Tuning a minibinder against a thioredoxin domain

The target is a thioredoxin domain-containing protein. The binding site covers its characteristic cysteine motif, a nearby hydrophobic patch with an exposed stretch of backbone, and the end of the chain shown here.

Target sequence: MRPFRNLLISSALLLACVQTVAAKPLPDLAFKDLNGHPQRLSSLRGSITVINFWATWCGPCRNELPRLADLAHRYAAKDVRFIAISVDEPKDQSKVAPYLSTNHLTIDAWLGADIDTLGRLHLGNIVPATIILDRDGTPIGRIEGEAQDTDITTYLDWLLSDRKATPPKPLIRRF

Starting binder, 69 residues: ESPLRIARRDRDEDGNYYLYLYEEGKIGTYFGPVRDFDEAEKAFREDGRFRERRPSTEEIRRRWERALR

This is the structural model for those sequences.
């Protein structure tokens, strides 16, 4: 008869699952800004951060960028950072700054993301994709596809609150 | 023939289609909502990866129809 051994195994599995969900930080990925200066994800600690991955060739990304720039302006006084990180290949990276300038998009932008970047952030393999980080770099939310403004503001307003309400869902898919 | 594909059709709760535009081993994009082929072709041609390749309407239609299956 083996009824007591099964109960002990179940209890150990539950404890292991809880620990793994709470403990894993993101890798400290490296990029460059539009002036060629190195930038790392860890440099964003201290601020709530919205990171959007996009490309100059991406239609849905181009639709959301003006709205992201407006949100960045709206949250600037609340110590929230918005970073638009391009997945344009090296041969096309020189298109990024002119695109932002020509379209009057005032938003911080980095270069050098690729398919490995998205995979390591658990963002899949499509753009646009957005990840929201707490001040300690903890991922709070992910948005796959073209974000609605309320997808982002719901995370930010909860993070800026006393956080007593139920947290927003950790993943939004806009497709 | 262009290396970009329409691989996947997903539907939202309003019956719109979302399509995945990709090349193998490269980052893709979801685009939508689209109701029909005319909207899909417009979105396909607005993707900057197609400006230099210029696939025909017939080629885009075949890919759209395969994605609906």

All structures and binding outcomes below are computed predictions, not measurements.

In the starting model, binder I27 sits in the hydrophobic patch, while G28 and T29 hydrogen-bond to the backbone of the target's N125–V127 loop. Aromatic residues on the binder's strands cover target P60, I126 and F175, and a later binder segment reaches target W57 and R62. Every replacement is in the binder, and each variant is built on the best design so far.

1. I27P+G28P+Y30G changes the binder's central loop and third strand. I27 nestles among target V87, D114, I115, L118, I126 and V127, G28 pairs backbones with N125 and V127, and Y30 rests on I126 and F175. The prediction is that this combination weakens binding. No reliable bound structure emerges. Proline restricts the backbone and lacks an amide hydrogen, so it may disrupt the pairing, though the replacements can't be judged separately.

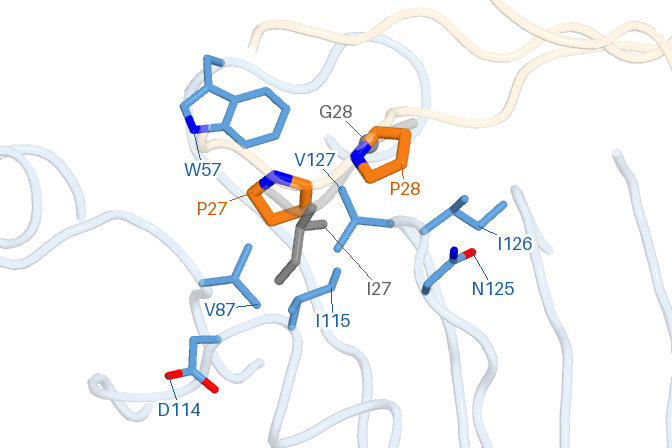
I27P+G28P, with old side chains in gray, new ones in orange, and target residues including W57, I115, N125 and V127 in blue. Each close-up shows one of several predicted models, with close polar atoms joined by dashes; a bond that most other predictions lack is treated as absent in the text.

2. G28L changes only the loop glycine that bonds to target N125 and V127. If it is engineered into the starting binder, the target is expected to find it a looser partner. The model cannot place this variant with confidence. The position probably needs glycine's small size or unusual backbone freedom to approach the target loop.

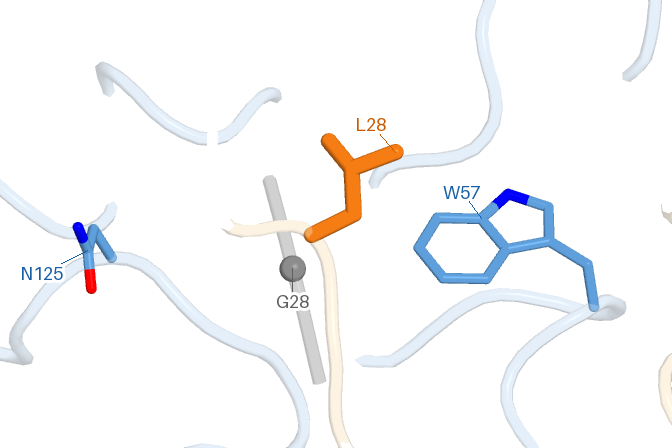
G28L beside target W57 and N125.

3. Y18R+G28P replaces the second-strand tyrosine lying against target F175, along with the same backbone-pairing glycine. Once both are made, the binder is predicted to grip more loosely than the starting design. Its placement is again uncertain. Given G28L, losing glycine is a plausible cause, and little can be inferred about arginine.

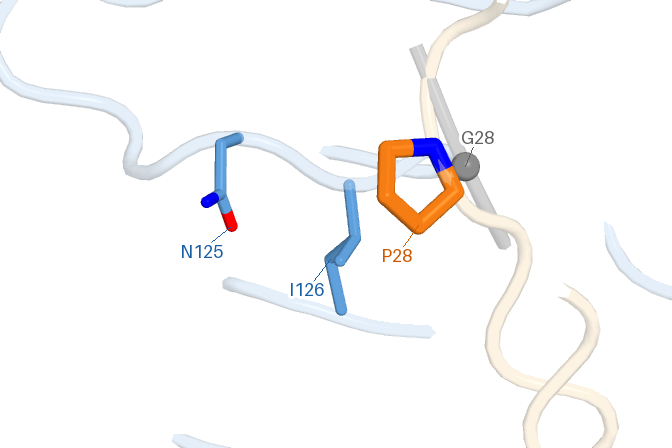
G28P beside target N125 and I126.

4. Y20V+K26Y alters a second-strand contact with target I126 and a loop lysine that forms a salt bridge with E89. This variant's engagement likely remains steady, so the starting design is retained. V20 reaches both I126 and F175, while Y26 only grazes E89, I115 and N125. Binder R9 gains contact with target R174 and F175, and Y30 leaves I126. The added packing may offset the lost charge pair.

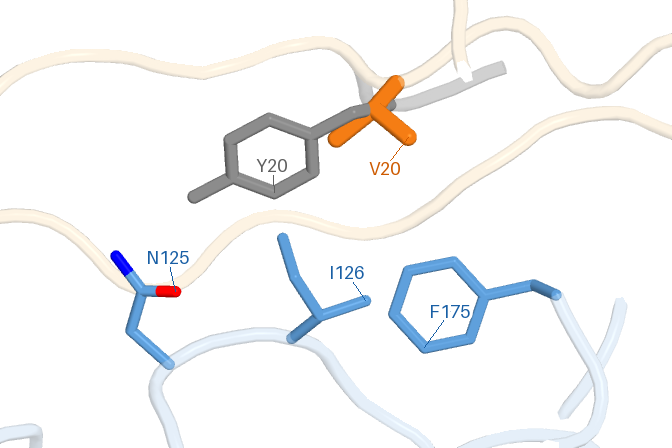
Y20V with target N125, I126 and F175.

5. G25S+D47G changes loop residues that lightly brush target I115 and W57, respectively. The resulting sequence is predicted to bind less tightly than the starting design. There is no trustworthy complex to inspect, and such faint original contacts don't explain the loss. Altered loop shape is possible, since one loop loses a glycine and the other gains one.

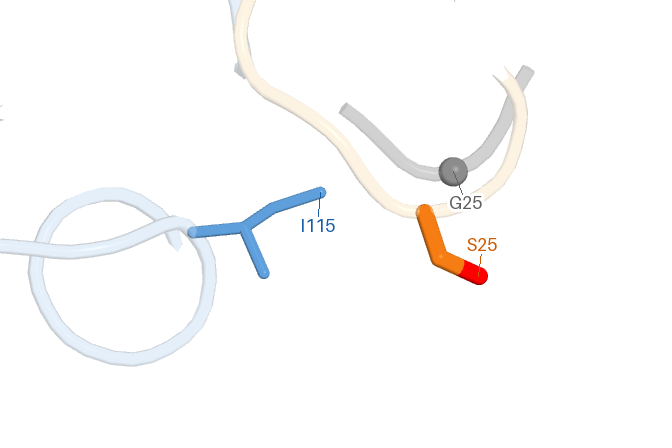
G25S near target I115.

6. K26V+T29M+D47M replaces the lysine paired with target E89, the aspartate skimming W57, and third-strand T29, which leans on W57 and hydrogen-bonds to the V127 backbone. This binder should bind less avidly than the starting design, according to the model. Its docking is unresolved. These nonpolar side chains cannot reproduce the salt bridge or the threonine's hydrogen bond, which may contribute.

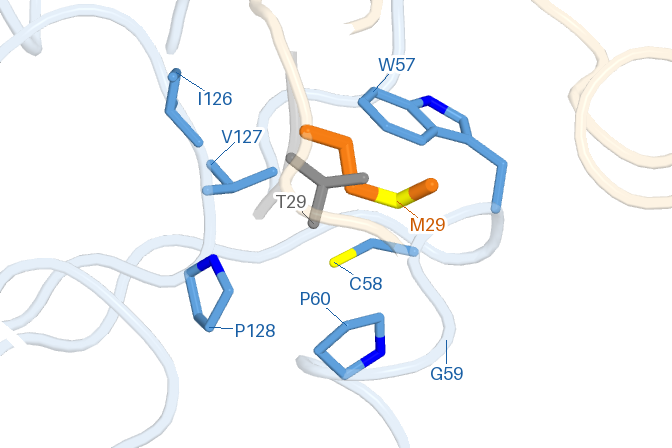
T29M among target residues including W57, C58, P60 and V127.

7. Y18R+I27V changes the tyrosine on target F175 and shortens the isoleucine in the hydrophobic patch. The pair is predicted to strengthen binding and becomes the best design so far. R18 still lies against F175, and V27 keeps the isoleucine's partners, while binder Y30 loses I126. Valine may fit the patch more comfortably, or arginine may interact well with the aromatic ring, but the contacts don't settle it.

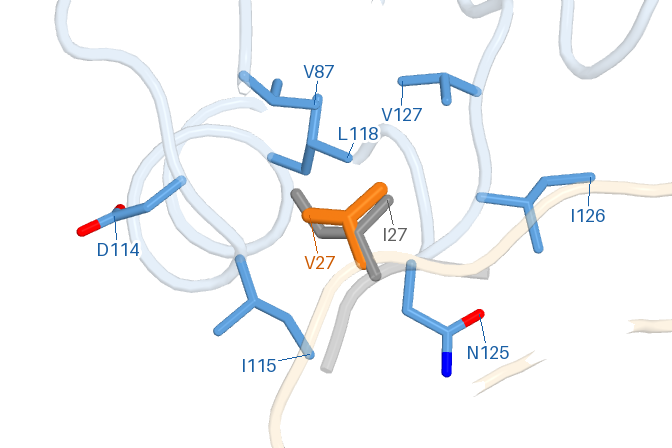
I27V among target residues including V87, I115, L118 and I126.

8. Y20I replaces the second-strand ring touching target I126. If it is added to the Y18R+I27V design, the target is predicted to find a far looser partner. No dependable bound arrangement is found. Valine was tolerated here alongside K26Y, so a strict need for tyrosine seems unlikely, and the effect may depend on the surrounding binder residues.

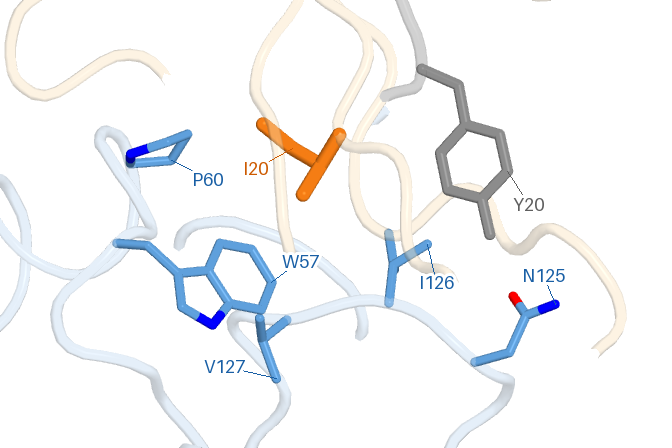
Y20I laid onto the earlier design's pose, with target W57, P60, N125, I126 and V127.

9. E46S+R49H changes a first-helix residue whose backbone hydrogen-bonds to target R62 and a loop arginine resting on W57. With both made, the modelled grip is looser than that of the best design so far. H49 keeps W57, but S46 makes no lasting contact, and binder V27 loses target D114. Losing the link to R62 is a reasonable suspect.

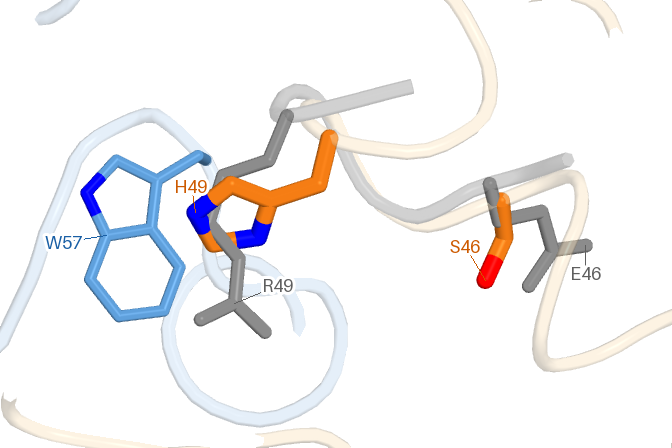
E46S+R49H with target W57.

10. E46D+R49A revisits those same contacts with target R62 and W57. Predicted engagement fades, leaving Y18R+I27V in place. D46 and A49 only skim their respective partners, and V27 again loses D114. Binder Y20 picks up target F175 and binder R51 picks up W57, apparently too little to compensate for the weakened contacts.

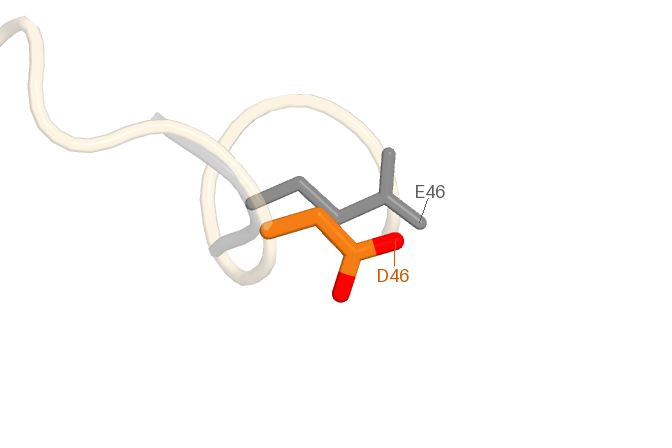
E46D, with no target residue close enough to draw.

11. Y20F+F44L+G48E alters the tyrosine on target I126, a first-helix residue without lasting target contact, and a loop glycine bonded to W57's backbone. This sequence is computed to bind more loosely than the best design so far. F20 touches I126 and F175, and E48 keeps the backbone bond while also leaning on W57. Binder T29 trades W57 and V127 for P60, and Y30 pairs backbones with V127. Binder R51 approaches target R62, so repulsion might contribute, as might disturbed binder folding, but no cause is isolated.

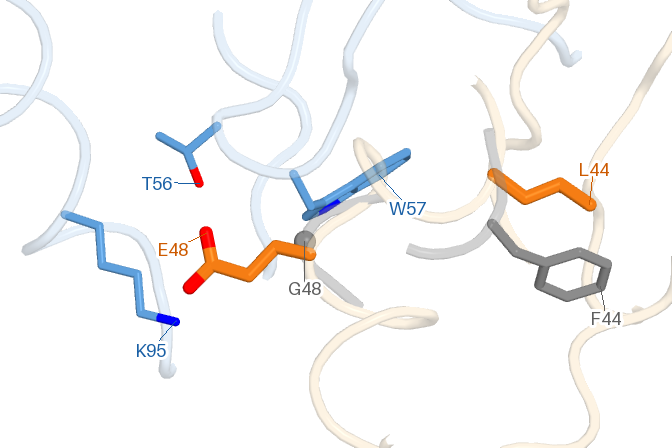
G48E+F44L with target T56, W57 and K95.

12. R18Y+Y30G+F31V restores the original tyrosine at position 18 and removes the rings at 30 and 31. Beforehand, R18 and Y30 touch target F175, and F31 covers P60. This binder is expected to bind more avidly than the best design so far, and it is carried forward. Y18 meets R174 and F175, G30 pairs backbones with V127, and V31 just brushes P60 and F175. T29 shifts to P60 and R51 nears R62. Those shifts and the V127 pairing also appear in variant 11, so they alone don't explain the gain. A less bulky strand may simply seat better.

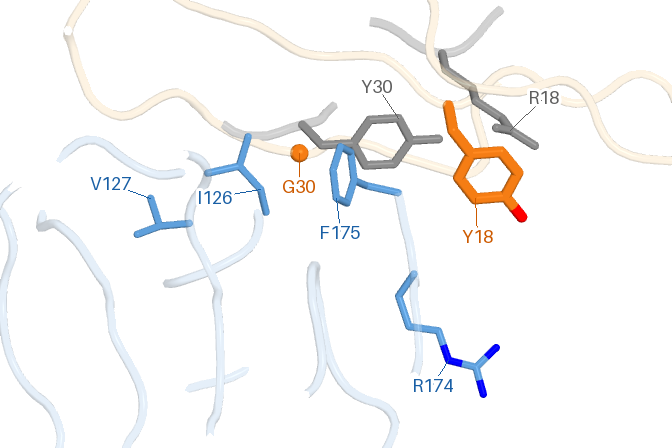
Y30G+R18Y with target I126, V127, R174 and F175.

13. Y20I+E46N replaces Y20, which now hydrogen-bonds to target N125 and touches I126, and the glutamate whose backbone bonds to R62. In the model, the pair strengthens binding over variant 12, and both are kept. I20 spans I126 and F175, while N46 retains the backbone bond and adds a side-chain hydrogen bond to R62. Asparagine may supply the gain, or isoleucine may suit the slimmer neighbouring strand. Either way, Y20I's result in variant 8 does not carry over to this setting.

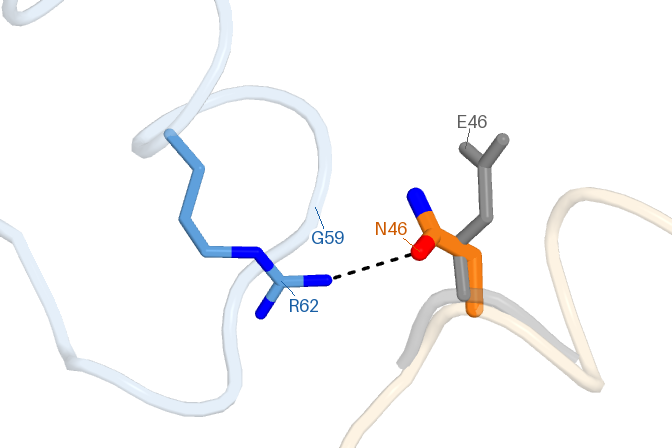
E46N beside target G59 and R62.

14. R8L changes a first-strand residue with no persistent target contact. With it engineered in, the target is predicted to find a tighter partner than variant 13, so it is kept. L8 makes no persistent contact either, and the interface offers no explanation. An indirect effect on the binder's sheet or charge is possible.

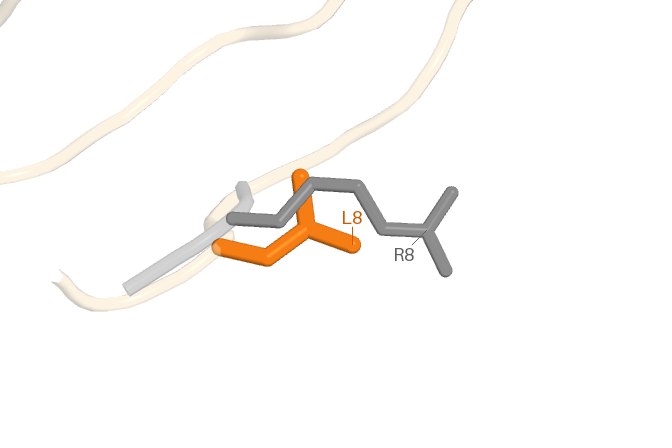
R8L, with no target residue close enough to draw.

15. R9S+G28I+R51Q replaces a first-strand arginine that touches target F175 near the like-charged R173, the glycine paired with N125 and V127, and a loop arginine now lacking steady contact. Once these are made, the predicted grip is far looser than that of variant 14. No convincing complex forms. As with the other G28 replacements, a crowded or strained loop is the likely problem, although losing R9's packing could add to it.

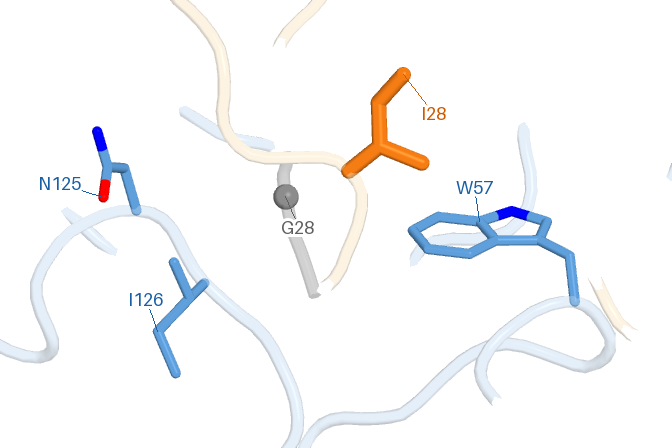
G28I laid onto the earlier design's pose, with target W57, N125 and I126.

The best design overall is variant 14, which carries R8L+Y20I+I27V+Y30G+F31V+E46N. It is predicted to bind far better than the starting design, with a confidently modelled interface.

Final sequence: ESPLRIALRDRDEDGNYYLILYEEGKVGTGVGPVRDFDEAEKAFRNDGRFRERRPSTEEIRRRWERALR

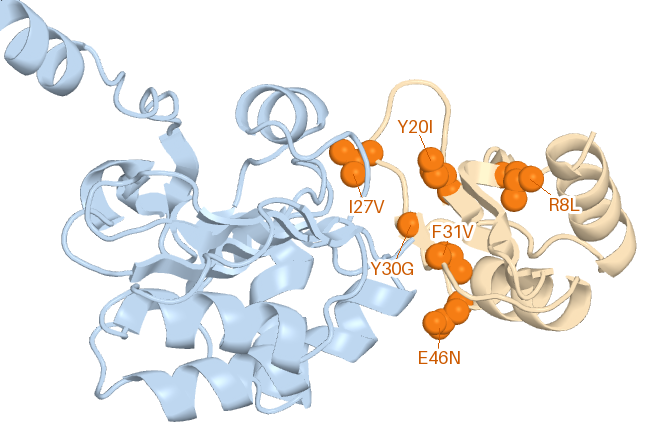
The whole final complex, with the target in pale blue, the binder in pale orange, and side chains that differ from the start as orange spheres.

For this target, the predictions favor a binder that lays its backbone against the N125–V127 loop, here through glycines at binder positions 28 and 30, with a compact hydrophobic residue at 27 filling the adjacent patch. Binder Y18, I20 and R9 supply aromatic and aliphatic surface around target F175, with I20 also covering I126, and T29 rests on target P60. At the edges, binder K26 offers a positive charge to target E89, N46 offers an amide to R62, and G48 and R49 hold W57 through backbone bonding and packing. Most of these preferences come from combined replacements, so they are best treated as a set.

The predictions argue most consistently against replacing G28. They also disfavor shortening R49 together with serine or aspartate at 46, and making positions 26, 29 and 47 all nonpolar. Isoleucine at 20 is favored only in company with the trimmed third strand and N46, so avoid transplanting it alone.